The target was the ADP-ribose glycohydrolase OARD1.

Target sequence: MAGSPNEDSEGSRITYVKGDLFACPQTDSLVHCISEDCRMGAGIAVLFKKKFGGVQELLNQQKKSGEVAVLKRDGRYIYYLITKKRASHKPTYENLRKSLEAMKSHCLKNGVTDLSMPRIGCGLDRLQWENVSAIIEEVFEATDIRITVYTL

Starting minibinder sequence: QSFEEVIQRQERALRRIQQLMSPEQEAEFDRLAEENERILEEATEAVEAVEEEDEDAEEEIDAILLRMLEEGLAAAEALLARVEASQ

A model of the two together, with the target as the first chain:
Amino acid sequence: MAGSPNEDSEGSRITYVKGDLFACPQTDSLVHCISEDCRMGAGIAVLFKKKFGGVQELLNQQKKSGEVAVLKRDGRYIYYLITKKRASHKPTYENLRKSLEAMKSHCLKNGVTDLSMPRIGCGLDRLQWENVSAIIEEVFEATDIRITVYTL
Amino acid sequence: QSFEEVIQRQERALRRIQQLMSPEQEAEFDRLAEENERILEEATEAVEAVEEEDEDAEEEIDAILLRMLEEGLAAAEALLARVEASQ
Repeated sequence: MAGSPNEDSEGSRITYVKGDLFACPQTDSLVHCISEDCRMGAGIAVLFKKKFGGVQELLNQQKKSGEVAVLKRDGRYIYYLITKKRASHKPTYENLRKSLEAMKSHCLKNGVTDLSMPRIGCGLDRLQWENVSAIIEEVFEATDIRITVYTL
Repeated sequence: QSFEEVIQRQERALRRIQQLMSPEQEAEFDRLAEENERILEEATEAVEAVEEEDEDAEEEIDAILLRMLEEGLAAAEALLARVEASQ
């Protein structure tokens, strides 16, 4: 038996893949960060808007910084972490952690076991991936949820 | 260029800027973020102006969004060039 498939998820919460996020397994739920006004105009957010639509549906949820908005698409969830008020603002690590906790709660209630995401909070948001990934590890520590991070 | 290629190039530029930028240059990054919001606002208005009954509406919207991303990329690459020149 090759050892890779069973090196197992308890010891490794985050797996990194270089590739197209949207080529992830169709059963994975997806994650990215947006502002409260749900404007998706920079970076990978544009692809989420093109692929899943739902801007008015997200606006109707009226989520604030520290919360999560959710679309259900094709039997999985698309999570929109609300980390800042305006698109040009810098998010805080506190609001990111709160949004991740809200997402974890939704995952546990709804049986989500696999999440795929980009390096959230990076780029124009200017958070440090080292800090963001540490927060992700802490928030999901007590779960069996697998997280895959895609880089292009 | 595809959407993915423009996004990838912008991500690389922004990551490189963040690695190289001195504290004195953080105001330039703030201006970059504001420029990207302005580009987004202009693209949003352009998308809203597309006639929904146009048979080419989807292609027009895609072209607007790609141009928006390319403008964001150009702004990031210009900042990167200035940051690199200051090294």

All structures and changes in binding described here came from prediction, not from measurement.

The first step paired p.Glu4Leu and p.Ile7Tyr in binder helix 1, where Glu4 lay against target Leu47 and Ile7 against target Gly43, Ile44 and Leu47. Predicted affinity was essentially unchanged, and the starting design remained the parent sequence. Leu4 contacted target Asp20 instead, while Tyr7 covered the same nonpolar patch as isoleucine, which apparently had room for a ring.

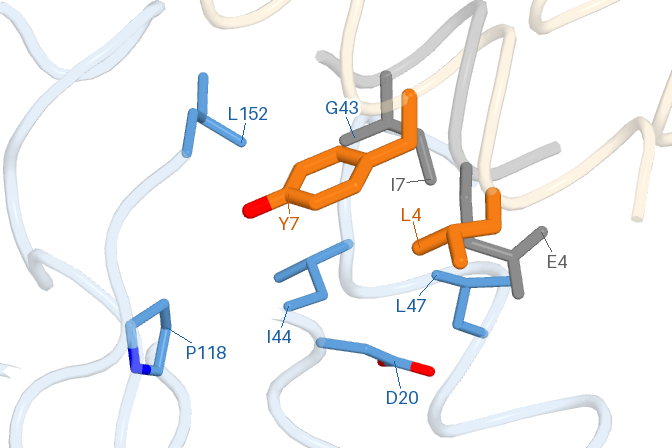
The p.Glu4Leu and p.Ile7Tyr mutations near target Asp20, Gly43, Ile44 and Leu47, with old side chains gray, new ones orange and target residues blue. Throughout, dashed lines are the polar contacts of just the one model drawn; a bond that most other predictions lack is treated as absent in the text.

Next came p.Phe3Asp and p.Glu37Trp. Phe3 had rested on target Leu47 and Lys50. Glu37, in helix 2, had formed a salt bridge with target Arg86 and a hydrogen bond with Ser88, despite lying near the target's acidic Asp37. The pair was expected to reduce affinity greatly and was dropped. Asp3 still touched Leu47 and paired with Lys50, while Trp37 lay on target Ala87 and Ser88. Losing either the phenyl ring or Glu37's polar bonds could have been responsible.

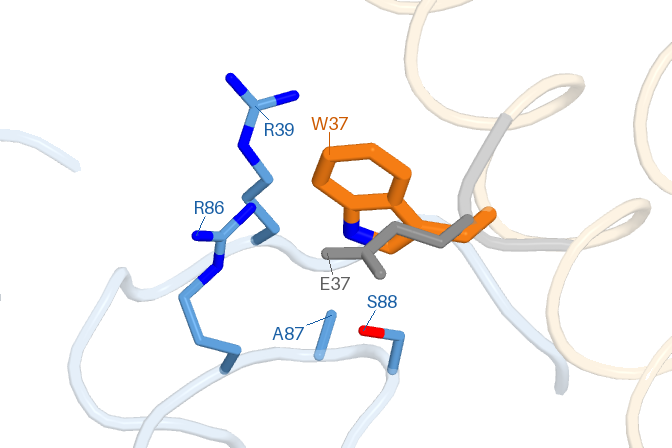
The p.Glu37Trp mutation with target Arg39, Arg86, Ala87 and Ser88.

In helix 3, p.Asp62Ile and p.Leu65Ile replaced a salt bridge partner of target Lys50 and a side chain packed against target Val46. The predicted effect was strongly negative, and the parent sequence was kept. No reliable binding pose emerged, so new contacts could not be assigned. The lost charge may have mattered, as may two β-branched residues, which suit helices less well than leucine.

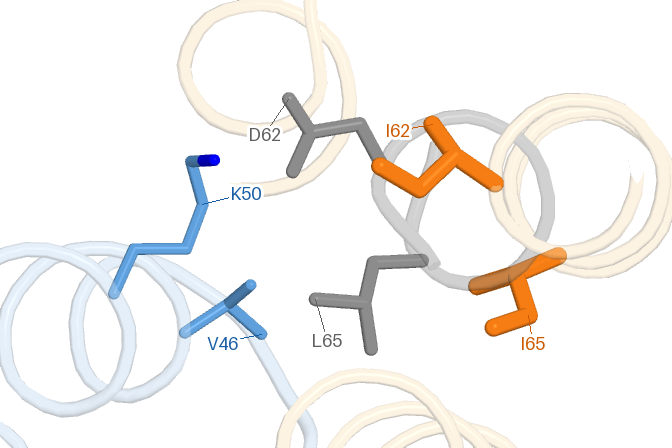
The p.Asp62Ile and p.Leu65Ile variant overlaid on the earlier pose, beside target Val46 and Lys50.

The single mutation p.Glu37Phe removed the carboxylate that bonded to target Arg86 and Ser88. It was computed to be unfavorable and was rejected. Phe37 touched only target Ala87, and binder Leu40 and Met68 lost contacts with target Arg39 and Gly41, respectively. Ring packing seemed a poor substitute for polar bonds here.

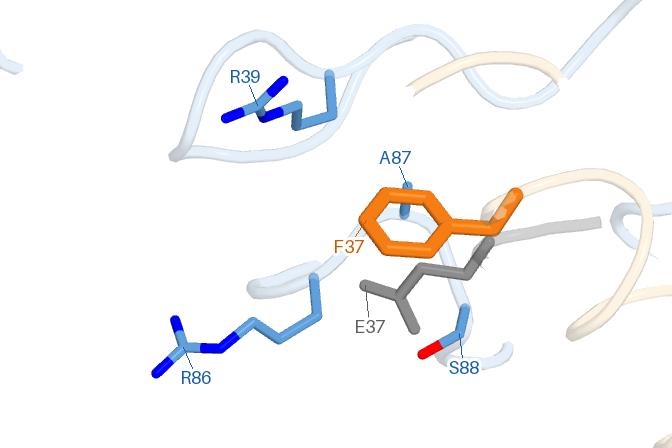
The p.Glu37Phe mutation with target Arg39, Arg86, Ala87 and Ser88.

With p.Glu26Ile, a helix 2 residue that only grazed target Arg126 became hydrophobic. This was predicted to impair binding severely and was not retained. Ile26 grazed Arg126 just as lightly, and a few contacts were even gained elsewhere, so the contacts did not explain the result.

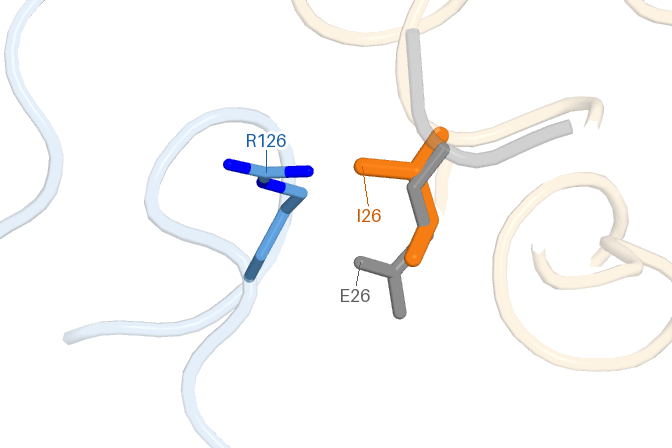
The p.Glu26Ile mutation beside target Arg126.

The mutation p.Glu37Arg reversed the charge facing target Arg86 and Ser88. Its predicted effect was negative, leaving the parent sequence in place. Arg37 lay against target Ala87 and Ser88 without the former polar bonds, although binder Asp30 gained a salt bridge with target Lys90. A cation probably fitted poorly near the target's arginines.

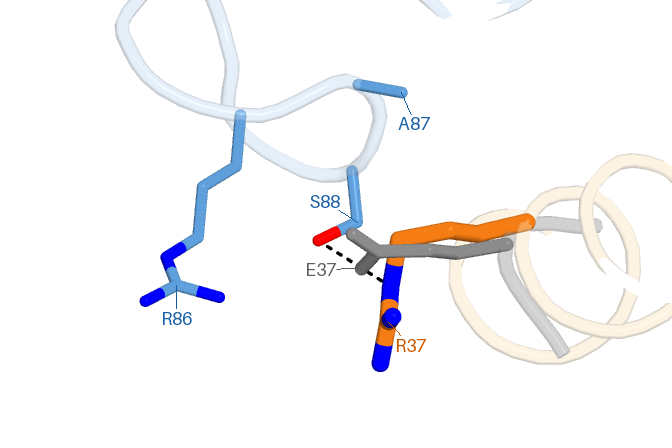
The p.Glu37Arg mutation with target Arg86, Ala87 and Ser88.

An aliphatic side chain then replaced the same partner of target Arg86 and Ser88, in p.Glu37Leu. It was expected to reduce affinity sharply and was discarded. Leu37 contacted target Arg39 and Ala87, while binder helix 1 lost some packing on target Ile44 and Leu47. Like the other replacements, leucine lacked the negative charge that this site appeared to prefer.

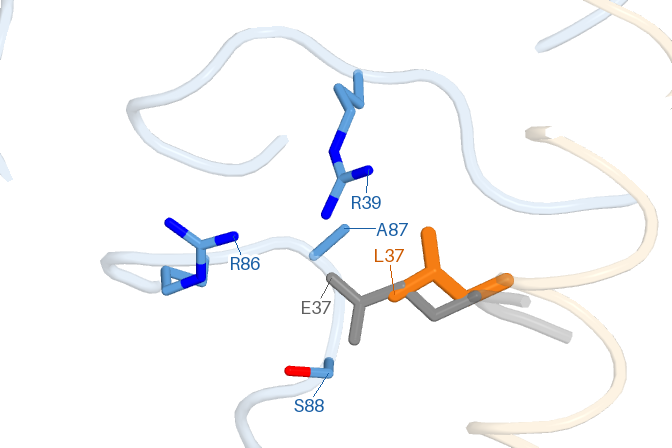
The p.Glu37Leu mutation with target Arg39, Arg86, Ala87 and Ser88.

The next step shortened two peripheral side chains through p.Gln10Ala and p.Glu34Asp. Gln10 had brushed target Gly43 and Leu124, and Glu34 had brushed target Ser88. The combination was computed to be unfavorable, and neither mutation was kept. Ala10 made no lasting contact and Asp34 stayed marginal, differences too small to offer a clear explanation.

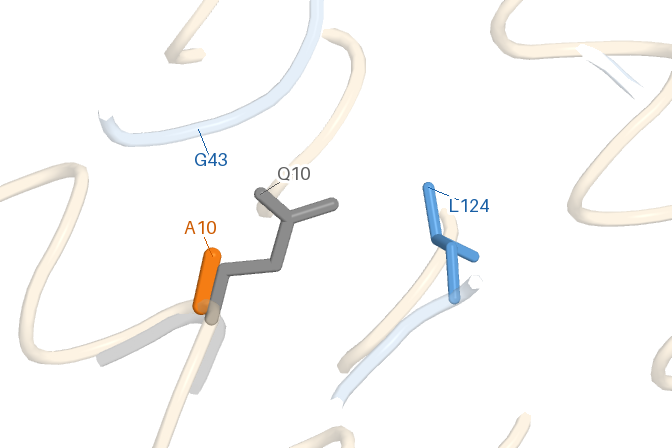
The p.Gln10Ala mutation near target Gly43 and Leu124.

Two side chains grew with p.Leu40Tyr and p.Gly72Gln. Leu40, in helix 2, had packed against target Arg39 and Gly41, whereas Gly72, in helix 3, had no stable contact. The pair was predicted to improve binding and became the parent sequence. Tyr40 kept leucine's contacts and added a hydrogen bond to target Lys49. Gln72 packed on target Ala42 and hydrogen-bonded to the backbone of Gly41, which glycine's lack of a side chain leaves accessible. Binder Glu37 switched its salt bridge from target Arg86 to Arg39 and lost its bond to Ser88. Fuller coverage of this loop probably helped, though neither mutation could be credited alone.

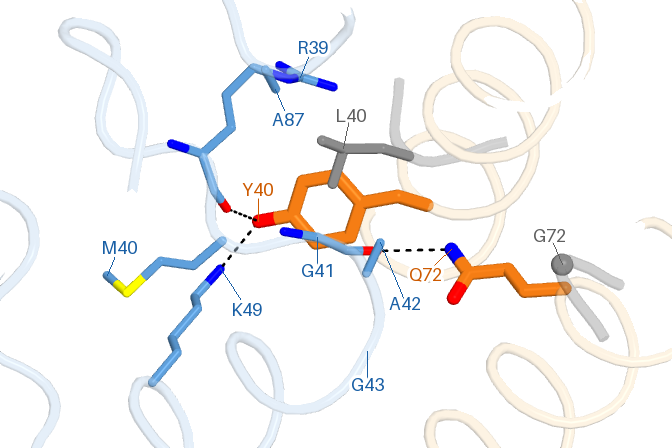
The p.Leu40Tyr and p.Gly72Gln mutations around target Arg39, Met40, Gly41, Ala42 and Lys49.

In helix 3, p.Leu69Gly removed a side chain that rested on target Val46. The predicted effect was negative, so leucine stayed. Gly69 made no persistent contact, and although binder Phe3 and Ile7 now reached Val46, other helix 1 packing was lost. Reduced hydrophobic contact and glycine's tendency to destabilize helices were both plausible causes.

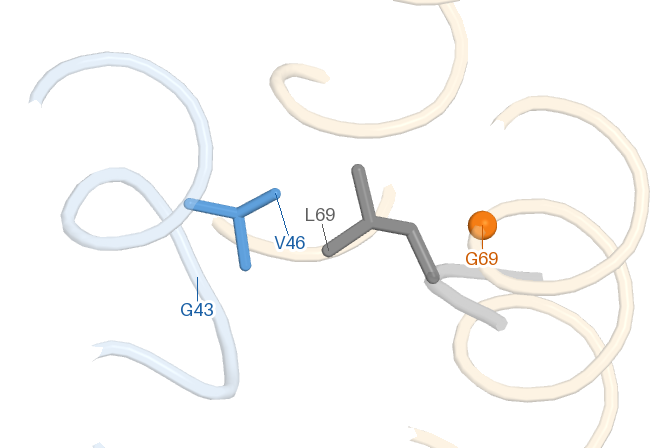
The p.Leu69Gly mutation near target Gly43 and Val46.

The mutation p.Thr44Glu altered a helix 2 position with no regular target contact. It was expected to enhance affinity and joined the parent sequence. Glu44 formed a salt bridge with target Arg39, probably because it had both the reach and the charge that threonine lacked. Binder Glu34, Glu37 and Tyr40 also gained contacts with target Ser88, Ala87 and Met40, respectively.

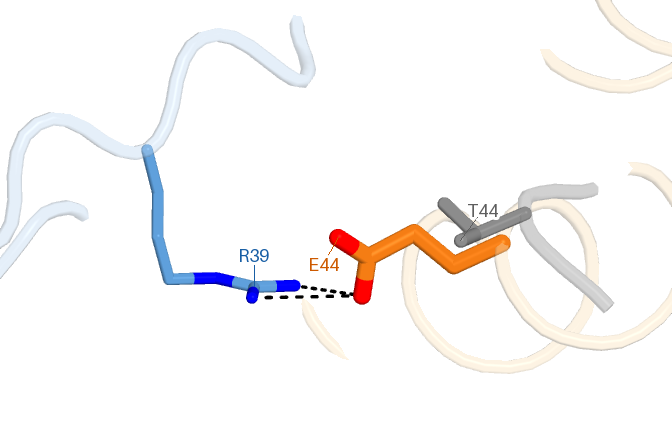
The p.Thr44Glu mutation beside target Arg39.

Two glutamines entered with p.Phe29Gln and p.Glu37Gln. Phe29, in helix 2, had covered target Leu124 and Arg126, while Glu37 had paired with target Arg39 and touched Ala87. The step was predicted to impair binding and was set aside. Gln29 retained only Arg126, Gln37 scarcely reached Arg39, and a salt bridge that binder Glu26 had by then formed with Arg126 disappeared. Both lost packing and lost charge may have contributed.

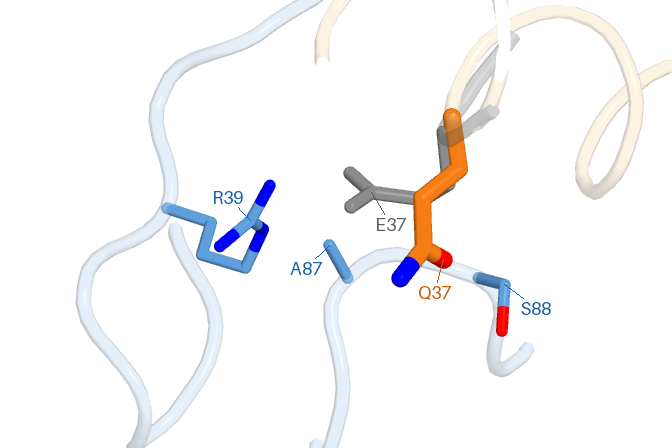
The p.Glu37Gln mutation with target Arg39, Ala87 and Ser88.

Next, p.Gln18Leu was combined with p.Tyr40Leu. Gln18, in helix 1, had hydrogen-bonded to the backbone of target Arg126, and Tyr40 had spanned target Arg39 to Gly41 while bonding to Lys49. This was computed to be highly unfavorable and was not carried forward. The binder adopted a different pose, with Leu18 on target Lys50 and Leu40 on target Arg39 and Ala87. The original side chains may together have helped to fix its orientation.

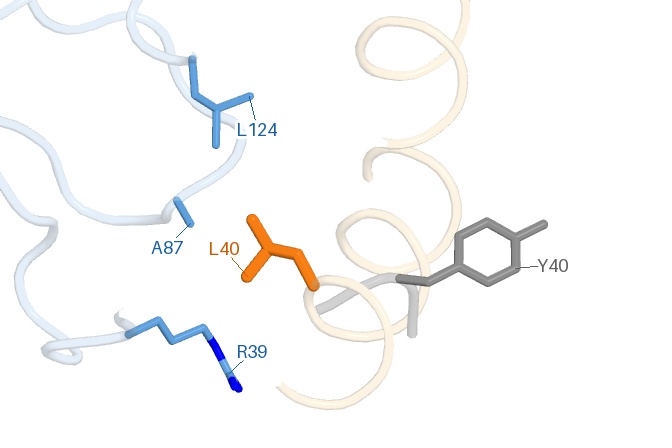
The p.Tyr40Leu mutation near target Arg39, Ala87 and Leu124, with the old binder overlaid on the new pose.

In helix 1, p.Gln8Glu and p.Leu14Tyr changed residues that lay against target Leu152 and against target Gly123 and Leu124, respectively. The predicted effect was positive, and both entered the parent sequence. Each new side chain kept its predecessor's partners, so the contacts gave no clear reason. Tyrosine's broad ring may have covered the loop better, but its effect was not separated from that of Glu8.

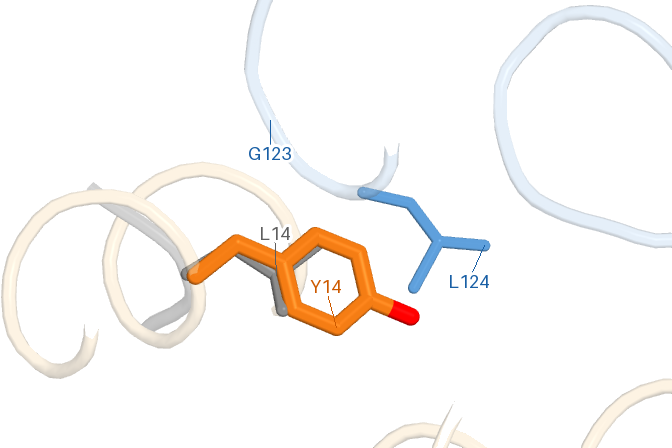
The p.Leu14Tyr mutation against target Gly123 and Leu124.

Another step combined p.Gln18Thr, at the hydrogen bond to the backbone of target Arg126, with p.Glu37Gln, at the contact with target Arg39 and Ala87. It was expected to reduce affinity, and the parent sequence stood. Thr18 still touched Arg126 but seemed too short to make the bond, and neutral Gln37 kept only Ala87. Binder Glu44 moved from Arg39 to target Lys49, while binder Glu41 took up Arg39, apparently without making up the loss.

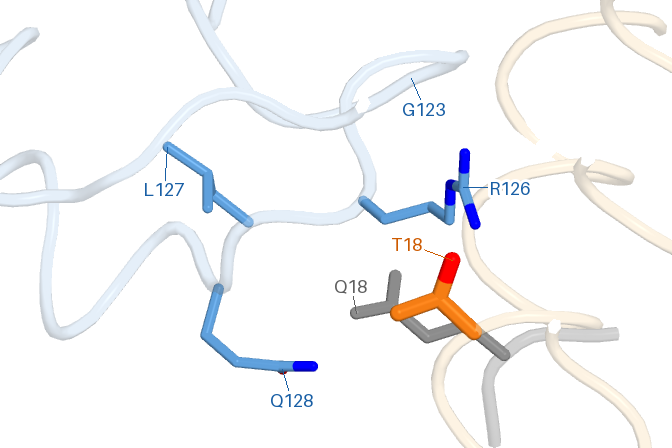
The p.Gln18Thr mutation with target Gly123, Arg126, Leu127 and Gln128.

The mutations p.Tyr14Asp and p.Glu41Leu replaced the ring over target Gly123 and Leu124 and a helix 2 residue that barely reached target Arg39. They were predicted to impair binding and were rejected. Asp14 touched only Gly123, Leu41 remained peripheral, and binder Glu44 again traded Arg39 for Lys49. A short, charged side chain probably suited the nonpolar loop surface poorly, although the loss of Glu41's charge could also have counted.

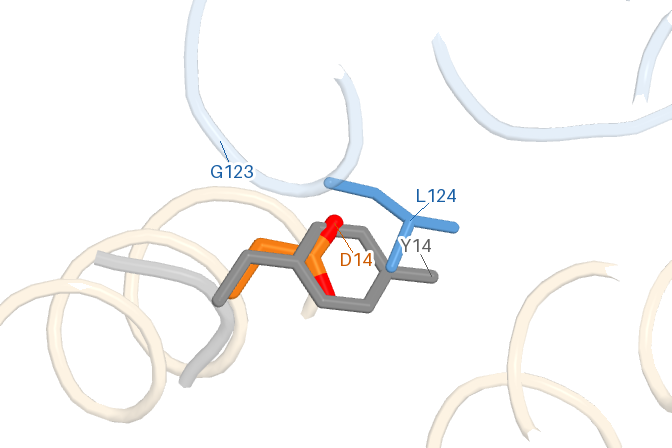
The p.Tyr14Asp mutation against target Gly123 and Leu124.

With p.Glu26Arg and p.Tyr40Phe, the binder gave up a salt bridge partner of target Arg126 and the hydroxyl of the ring that contacted target Arg39, Met40, Gly41 and Lys49. Computed affinity hardly moved, and the parent sequence was retained. Arg26 sat near the like-charged Arg126, which lost its contacts with binder Gln18 and Phe29. Phe40 kept only Arg39 and Gly41, while binder Asp30 and Leu32 gained packing on target Lys90 and Leu124, respectively. These gains may have compensated, or the lost bonds may have been dispensable.

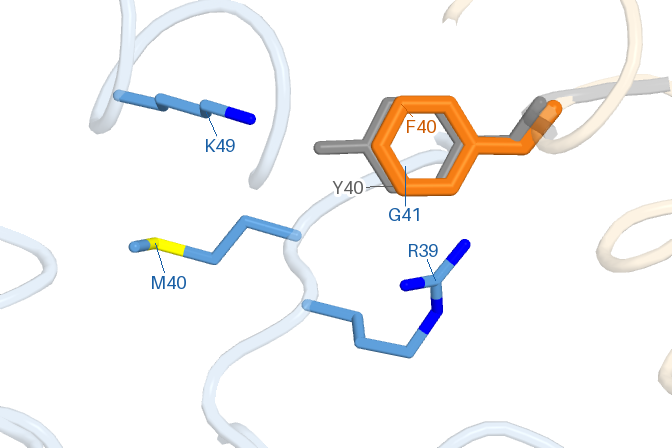
The p.Tyr40Phe mutation with target Arg39, Met40, Gly41 and Lys49.

The best design carried p.Gln8Glu, p.Leu14Tyr, p.Leu40Tyr, p.Thr44Glu and p.Gly72Gln. It was predicted to bind far better than the starting design, with a confidently modelled interface.

Final sequence: QSFEEVIERQERAYRRIQQLMSPEQEAEFDRLAEENERIYEEAEEAVEAVEEEDEDAEEEIDAILLRMLEEQLAAAEALLARVEASQ

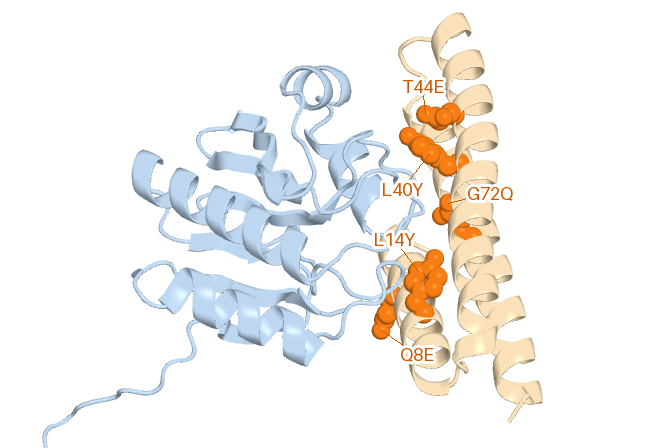
The whole final complex, with the target pale blue, the binder pale orange and side chains that differ from the start shown as orange spheres.

Overall, the predictions favored acidic binder residues at 37 and 44 facing target Arg39, an aromatic ring at 40 over target Arg39 to Gly41, and glutamine at 72 reaching the Gly41 backbone. On the target's Gly123 to Arg126 loop, they favored designs with aromatic residues at 14 and 29 and glutamine at 18, while Glu26 and Asp30 supplied salt bridges to Arg126. Binder Phe3, Ile7, Met68 and Leu69 covered the target helix bearing Ile44, Val46 and Leu47, and Asp62 paired with its Lys50.

The predictions argued against replacing Glu37, since every variant without it fared worse, and against isoleucine at 26, glycine at 69 and the isoleucine pair at 62 and 65. Aspartate or glutamine in place of the rings at 3, 14 and 29 was also disfavored, although that evidence, like the evidence for Gln18, Tyr40 and Gln72, came only from paired mutations.